Engineer: The target is a YbjN domain-containing protein from Corynebacterium: MTSNTPTPYEPQRAVAILDENGIRSELRGDNLLVGFTDLVVQFTVASDQLTATGVWRGTLPISASAQLLSACTTFNETQVFPTMSFERQGDTLSVFLRRGTDVTYGLSYNQLGAWLISTLEQCGNAAHWLAQIFPDSVDWDDEPAS

The starting binder is an antibody Fv: VH: EVQLVESGGGLIQPGGSLRLSCVVSGFVFSLVDLSWIRQAPGKGLEWVSVIDTADKAYYADSVKGRFTISRDSSQNTLYLQMNSLRAEDTAVYYCARLGHPTGAWGQGTLVTVSS VL: DIQMTQSPSPLSASVGDRVTITCQASQDISNYLNWYQQKPGKAPKLLIHDATKLQAGVPSRFSGSGSGTDFTFTISSLQPEDIATYYCQQDYTYRRTFGGGTKVEIK

Folding the sequences together gives this model.
């Protein structure tokens, strides 16, 4: 059964799985981008590690750094993945979500699918949680594009 | 296998209310936009409402203020609460995963608004 | 809202004919256009997404072309099972409007 056989990771394999689940993606070279209204997730490979990096659309003022640190600590203590962190981006703080997996020996179709979908789902849950605790950061008044 | 199954349609008087349900399976409910589309007898398809992955809701002008789209991810169920129903709301109502590479539709549920 | 103008409606053709349906958007929607087939009494079925990309399992006689505001759907050789109404639908905005439909009949 070829669907259970580990094969080398290729971004096109991930695109196929996302397409089957109705999830639009954009492949820029080897970088795979998945956009949501409140979150963008990038999948990259380096040193035999497939890494998802999510960027939450909300931002916080620098003055909220203690509150954001507390939130990240709480999230990371209670959730196995993704790992939540923040970085200063000019005059604001931006929140990042990360998860990696070893692809040295490839992944089966089912392994890749389970990893991709669970990663995106948990990143989405994290974004919704952040919106609940920082509601002023998500008062966006723009028109969405599909 | 992707499935979307609508229910809750029926005959109702003008001014009445109905809640439609759409139970989904075969894809991760929270990672896609989900829509209600309607089709009056003998007429074309009309987009009604969508809920996006951030749970923001959008409505056609003809239903705004009267209809409310929502979802319950724990039940894999999309809802359409229809209030202040009018004769022109008579249609088959479909739930659908639109605008993604693999679109999917339910079989529809009929709503008839008649005095 | 983005208006989608679809023509012709209706359309009659013979088995084996090349059938062409056009769809015009009221503004530039890039390639974010879908084509649906609806047979009587059935839910619509997605045939083509992103203007040109065939869904899995859709026969190769179906094709789509265009970008911007002008889009074309083609059946290269009409078959009896292709009797249906065809709709275009823009996916450029969340307010995903449809064309008025083209009913295709066999002469």
């Amino acid at each position: 059964m070829t669907s259970n056989t580990p094969t080398p990771y290729e971004p096109q394999r991930a695109v196929a799985i996302l397409d089957e689940n109705g999830i639009r993606s954009e492949l820029r070279g080897d970088n795979l981008l998945v956009g949501f209204t409140d979150l963008v997730v990038q999948f990259t490979v380096a040193s035999d590690q497939l890494t998802a990096t999510g960027v939450w659309r909300g931002t916080l003022p620098i003055s909220a750094s203690a509150q954001l640190l507390s939130a990240c600590t709480t999230f990371n203590e209670t959730q196995v993945f993704p790992t939540m962190s923040f970085e200063r981006q000019g005059d604001t703080l931006s929140v990042f979500l990360r998860r990696g997996t070893d692809v040295t020996y490839g992944l089966s179709y089912n392994q890749l699918g389970a990893w991709l979908i669970s990663t995106l789902e948990q990143c989405g849950n994290a974004a919704h949680w952040l919106a609940q605790i920082f509601p002023d950061s998500v008062d966006w008044d723009d028109e969405p594009a599909s | 296998e992707v499935q979307l199954v609508e229910s809750g349609g029926g005959l109702i008087q003008p001014g009445g209310s109905l809640r439609l349900s759409c139970v989904v399976s075969g894809f991760v409910f929270s990672l896609v936009d989900l829509s209600w589309i309607r089709q009056a007898p003998g007429k074309g398809l009309e987009w009604v409402s969508v809920i996006d992955t951030a749970d923001k809701a959008y409505y056609a002008d003809s239903v705004k203020g009267r209809f409310t789209i929502s979802r319950d991810s724990s039940q894999n169920t999309l809802y359409l609460q229809m209030n202040s129903l009018r004769a022109e709301d008579t249609a088959v109502y479909y739930c659908a995963r639109l605008g993604h590479p693999t679109g999917a539709w339910g079989q529809g549920t009929l709503v008839t608004v008649s005095s | 809202d983005i208006q989608m103008t679809q023509s012709p409606s209706p359309l009659s053709a013979s088995v084996g004919d090349r059938v062409t349906i056009t769809c015009q958007a009221s503004q530039d929607i890039s390639n974010y256009l879908n084509w649906y087939q609806q047979k009587p009494g059935k839910a619509p079925k997605l045939l083509i997404h992103d203007a040109t990309k065939l869904q899995a399992g859709v026969p190769s006689r179906f094709s789509g072309s265009g970008s911007g505001t002008d889009f074309t759907f083609t059946i290269s050789s009409l078959q009896p099972e292709d009797i249906a109404t065809y709709y275009c639908q823009q996916d450029y905005t969340y307010r995903r409007t449809f064309g008025g439909g083209t009913k295709v009949e066999i002469k």

Where do they meet?

Analyst: All structures here are computed models, and every outcome is predicted from them, not measured. Numbering is sequential along each chain, and antibody residues are marked heavy or light. The heavy chain covers a largely hydrophobic target patch of Ile23, Phe36, Ile117 and Leu120, and reaches Asp19 and Thr37. The light chain meets target Arg24 and the tail around Pro144.

Engineer: What does heavy Leu31 to Ala do in CDR-H1?

Analyst: Predicted binding is greatly reduced. The leucine nestles against target Ile23, Phe36, Leu120 and Glu121, and with alanine the antibody cannot be placed reliably. A methyl group is probably too small to cover this patch.

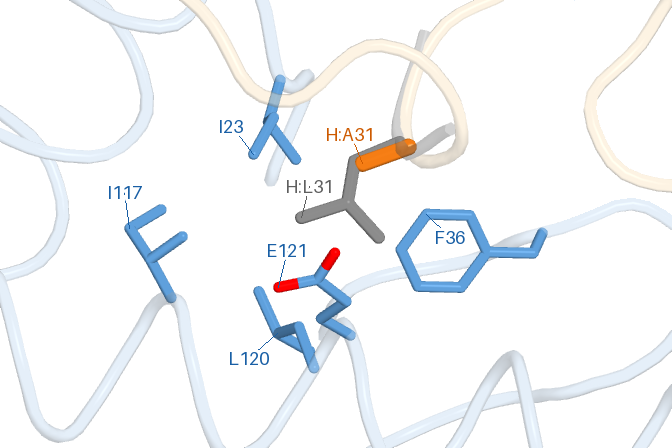
Heavy Leu31 to Ala is overlaid on the earlier pose, with the old side chain gray, the new orange, and target residues including Ile23, Phe36 and Leu120 blue. Dashes in these pictures mark polar contacts in a single prediction; the text counts only contacts that most of the models share.

Engineer: And heavy Val28 to Asn, in the same loop?

Analyst: That is computed to be strongly unfavorable. Valine rests against target Ile117 and Glu121, while asparagine yields no dependable complex. Its polar amide may be costly to bury beside the isoleucine.

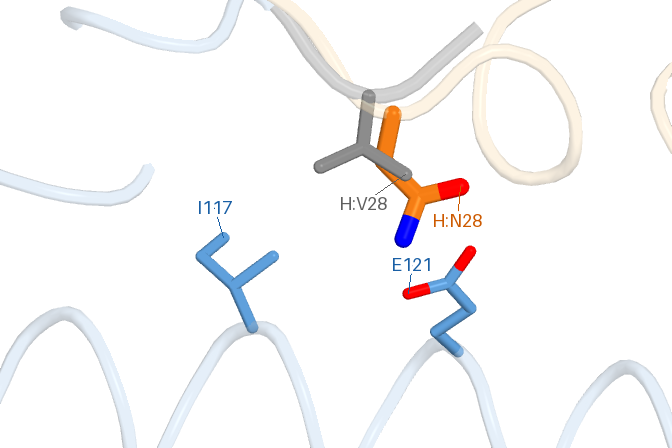
Heavy Val28 to Asn is overlaid on the earlier pose beside target Ile117 and Glu121.

Engineer: What about heavy Val28 to Thr?

Analyst: Predicted binding is essentially unchanged, so valine stays. Threonine keeps the contacts with target Ile117 and Glu121, suggesting that some polarity is tolerated if valine's compact, branched shape remains.

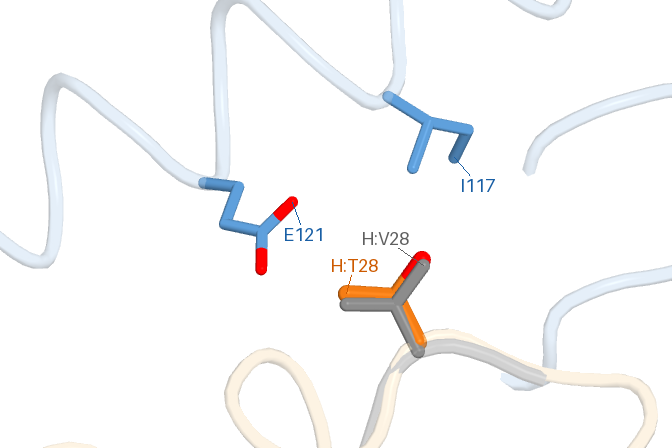
Heavy Val28 to Thr appears with target Ile117 and Glu121.

Engineer: Suppose one step combines heavy Leu31 to Pro, heavy His100 to Asn in CDR-H3, and light Asp50 to Tyr in CDR-L2.

Analyst: The predicted effect is strongly negative, and the binding arrangement becomes uncertain. The step removes the leucine from the hydrophobic patch, a histidine that grazes target Gly22 through Arg24, and an aspartate that forms a salt bridge with target Arg24. Proline may also distort the loop, but the individual effects cannot be separated.

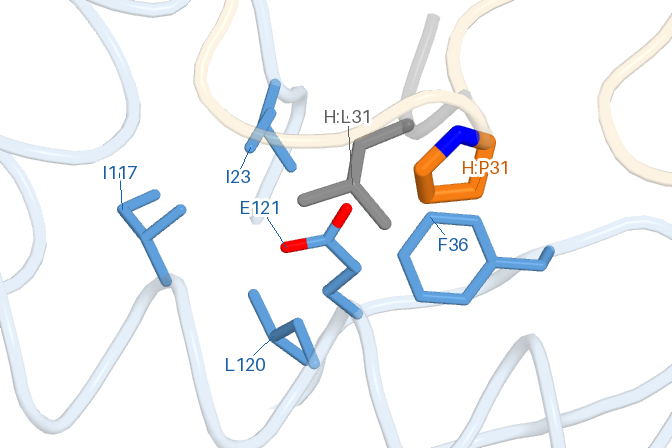
Heavy Leu31 to Pro is overlaid on the earlier pose near target Ile23, Phe36 and Leu120.

Engineer: How does heavy Tyr58 to Arg fare in CDR-H2?

Analyst: Predicted binding is improved, and this becomes the working design. Tyrosine only brushes target Pro144, and arginine has no lasting partner, so its own contacts do not explain the gain. The benefit may come through the target's tail: light Tyr32 now meets Ser146, light Tyr94 meets Glu143, and light Tyr92 forms a backbone hydrogen bond with Ala145.

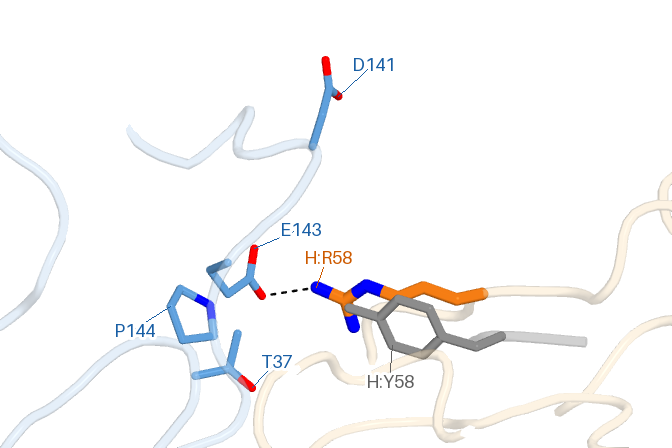
Heavy Tyr58 to Arg is shown with target Thr37, Asp141, Glu143 and Pro144.

Engineer: From there, what about heavy Val28 to Met?

Analyst: The mutation is computed to be unfavorable. Methionine still lies against target Ile117 and Glu121, but heavy Thr53 loses its backbone hydrogen bond to target His128, and light Tyr94 loses contact with target Glu143. The longer side chain may disturb the wider fit.

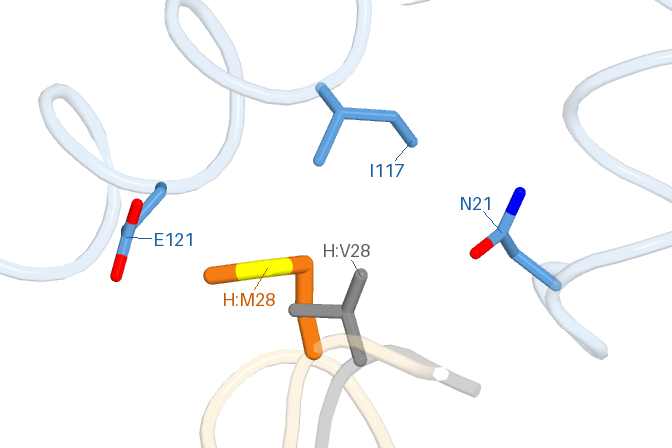
Heavy Val28 to Met appears beside target Asn21, Ile117 and Glu121.

Engineer: Take heavy Ser30 to Lys in CDR-H1, heavy Gly99 to Asp in CDR-H3, and light Tyr32 to Asp in CDR-L1.

Analyst: Together they sharply reduce predicted binding, leaving no trustworthy placement. Beforehand, the serine skims target Glu121, the glycine skims target Arg24, and the tyrosine leans on target Ser146. Losing the ring or glycine's backbone freedom could matter, though neither is isolated.

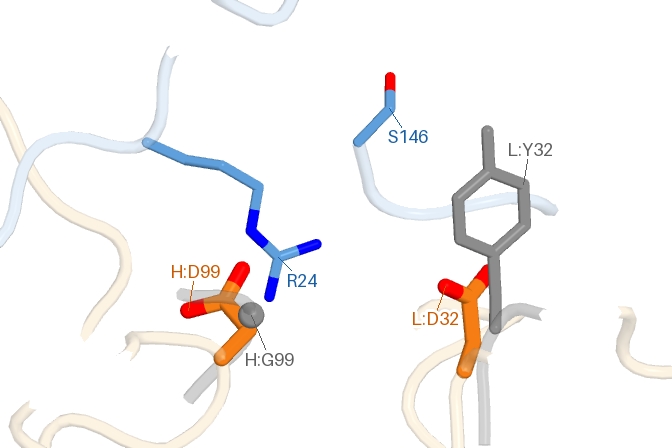
Light Tyr32 to Asp and heavy Gly99 to Asp are shown with target Arg24 and Ser146.

Engineer: And heavy Arg97 to Glu and heavy Thr102 to Arg, both in CDR-H3, with light Asp50 to His?

Analyst: This step is computed to be highly unfavorable, with no reliable complex. In the working design, heavy Arg97 sits against target Gly22, heavy Thr102 lightly touches target Asp19 and Gly22, and light Asp50 pairs with target Arg24. Losing that salt bridge and reversing a charge near an acidic stretch are both plausible causes.

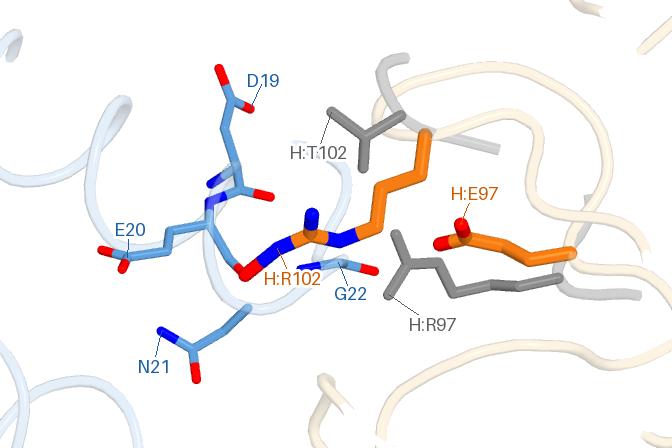
Heavy Thr102 to Arg and heavy Arg97 to Glu appear with target Asp19 through Gly22.

Engineer: What if heavy Val28 to Asn comes with heavy Val32 to Met and heavy Arg58 to Lys?

Analyst: The predicted effect is strongly negative, and no convincing arrangement emerges. Heavy Val32, in CDR-H1, has only glancing contact beforehand, and heavy Arg58 has none that persists. The asparagine, replacing the valine against target Ile117, is damaging alone and may be enough here.

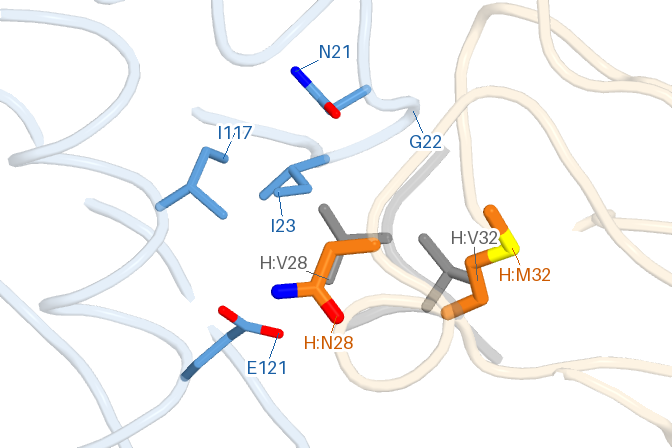
Heavy Val28 to Asn and heavy Val32 to Met are overlaid on the earlier pose near target Gly22, Ile117 and Glu121.

Engineer: What happens with heavy Pro101 to Tyr in CDR-H3?

Analyst: Predicted binding is reduced. Proline contacts target Asp19 and Arg24, whereas tyrosine keeps only Asp19. Heavy His100 gains a hydrogen bond to that aspartate, but the light chain loses contacts with target Glu143 and Ala145. Proline's rigidity may support a loop shape that suits both chains.

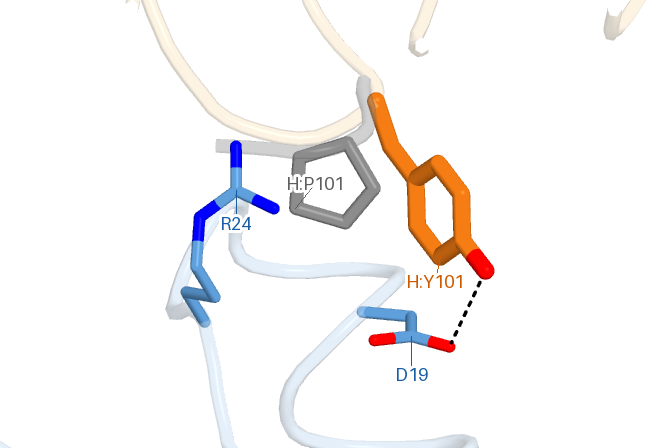
Heavy Pro101 to Tyr is shown beside target Asp19 and Arg24.

Engineer: Consider a mutation in each heavy loop: Val32 to Ile, Lys56 to Tyr and His100 to Arg.

Analyst: The combination is computed to be favorable, and all three enter the working design. Isoleucine settles against target Gly22, which valine only grazes. Tyrosine trades lysine's hydrogen bond to the target Trp140 backbone for one to the Val138 backbone, and lies against the tryptophan. Arginine gives up histidine's contact with target Gly22 and bonds to the Ser25 backbone, despite the like charge of Arg24 nearby. Heavy Phe27 and Arg97 also gain interactions with target Gly22. No single mutation can take the credit.

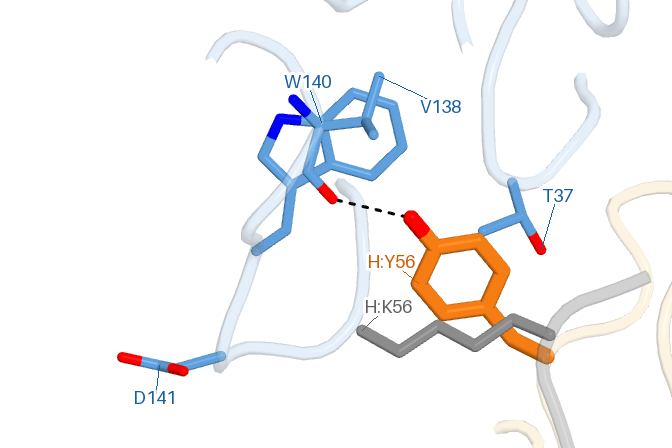
Heavy Lys56 to Tyr appears with target Thr37, Val138, Trp140 and Asp141.

Engineer: How about light Tyr94 to Arg in CDR-L3?

Analyst: The predicted effect is positive, and arginine is kept. Tyrosine touches target Glu143 and hydrogen-bonds to it through the antibody backbone. Arginine forms a salt bridge instead, which probably suits the acidic tail better. Heavy Leu98 and Arg100 also gain backbone hydrogen bonds to target Arg24, as does heavy Val28 to target Asn21.

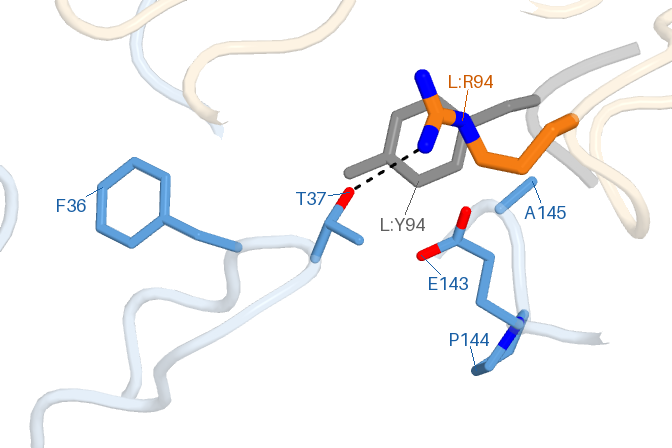
Light Tyr94 to Arg is shown near target Thr37, Glu143, Pro144 and Ala145.

Engineer: And heavy Thr102 to Lys?

Analyst: Predicted binding is improved, so lysine joins the working design. Where threonine hardly reaches the target, lysine lies along target Glu20 and hydrogen-bonds to its backbone. Its length and positive charge likely suit this acidic helix. Contacts with target Asn21 are lost, but heavy Leu31 reaches target Ile117, heavy Arg100 bonds to the target Ser146 backbone, and light Asp50 regains its salt bridge with target Arg24.

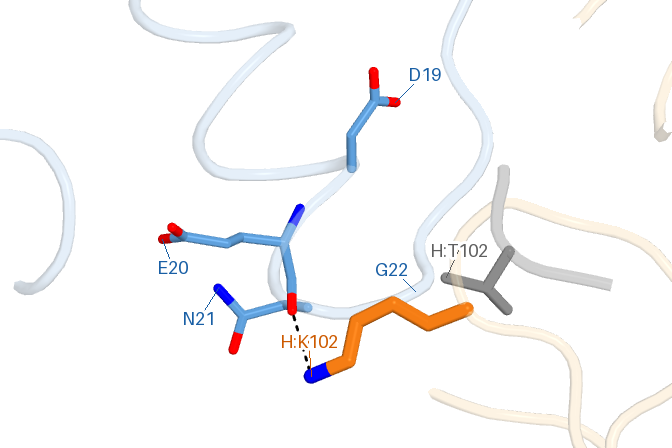
Heavy Thr102 to Lys appears beside target Asp19 through Gly22.

Engineer: What does light Thr93 to Val do in CDR-L3?

Analyst: The predicted effect is about neutral, and threonine stays. Both side chains merely skim target Glu143 through Ala145, so the hydroxyl seems to matter little. An added contact between heavy Arg100 and target Ser146 brings no clear benefit.

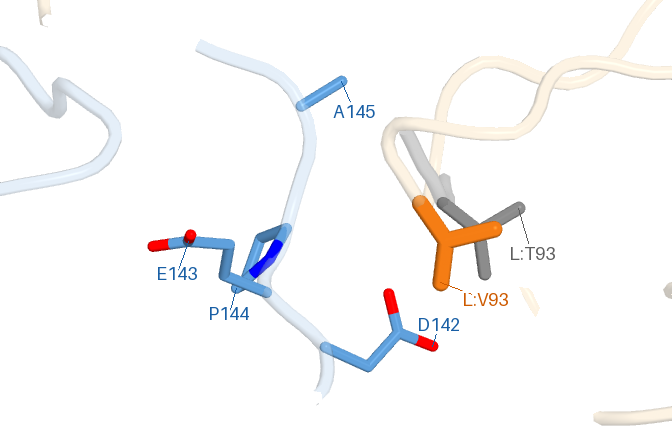
Light Thr93 to Val is shown with target Asp142 through Ala145.

Engineer: What about heavy Lys102 to Asp?

Analyst: Predicted binding is greatly reduced. The hold on target Glu20 disappears and the antibody shifts, plausibly through repulsion between acids. Light Arg94 gains a hydrogen bond to target Thr37 but loses its salt bridge, and hydrogen bonds to target Ala145 and Ser146 also go.

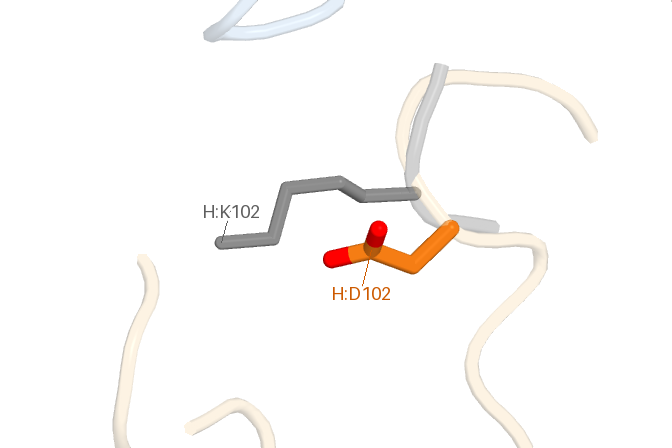
Heavy Lys102 to Asp is shown with the old binder overlaid on the new pose and no target residue close enough to draw.

Engineer: And light Asp50 to Gln?

Analyst: That is computed to be unfavorable. The salt bridge with target Arg24 is lost, and neutral glutamine finds no stable partner, suggesting that the negative charge matters.

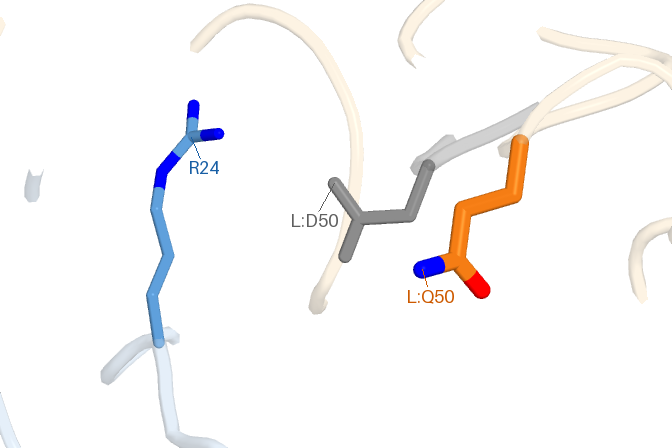
Light Asp50 to Gln appears with target Arg24.

Engineer: How does heavy Lys102 to His compare?

Analyst: Its predicted effect is strongly negative. Histidine still touches target Glu20 but lacks the hydrogen bond to its backbone, and the bonds to target Glu143, Ala145 and Ser146 are lost again. Being shorter and mostly neutral, it probably cannot anchor the loop as lysine does.

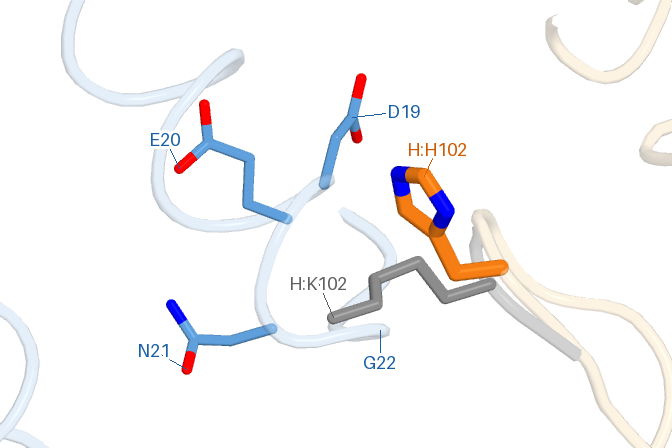
Heavy Lys102 to His is shown beside target Asp19 through Gly22.

Engineer: Which design comes out best overall?

Analyst: The one carrying heavy Ile32, Tyr56, Arg58, Arg100 and Lys102 with light Arg94. Its predicted binding is greatly improved over the start, and its interface is modeled with confidence.

Its sequence is: VH: EVQLVESGGGLIQPGGSLRLSCVVSGFVFSLIDLSWIRQAPGKGLEWVSVIDTADYARYADSVKGRFTISRDSSQNTLYLQMNSLRAEDTAVYYCARLGRPKGAWGQGTLVTVSS VL: DIQMTQSPSPLSASVGDRVTITCQASQDISNYLNWYQQKPGKAPKLLIHDATKLQAGVPSRFSGSGSGTDFTFTISSLQPEDIATYYCQQDYTRRRTFGGGTKVEIK

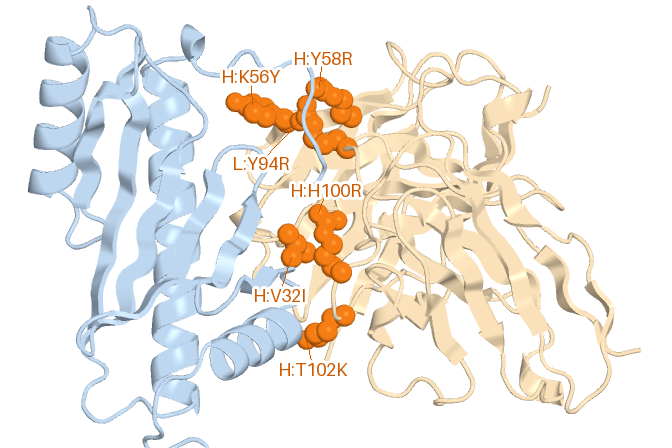
The final complex shows the target in pale blue, the binder in pale orange, and side chains that differ from the start as orange spheres.

Engineer: So what does this target want from a binder?

Analyst: The predictions favor a hydrophobic center flanked by matched charges. At the center, they favor leucine at heavy 31 against target Ile23, Phe36 and Leu120, and a compact, branched valine or threonine at heavy 28. Around it, they favor aspartate at light 50, which shares target Arg24 with light Asp91, arginine at light 94 for target Glu143, and lysine at heavy 102 for target Glu20. Heavy Pro101 and Arg58 are also preferred, while heavy Ile32, Tyr56 and Arg100 are supported only as a group.

They disfavor shrinking heavy 31, asparagine or methionine at heavy 28, tyrosine at heavy 101, removing the charge at light 50, and aspartate or histidine at heavy 102.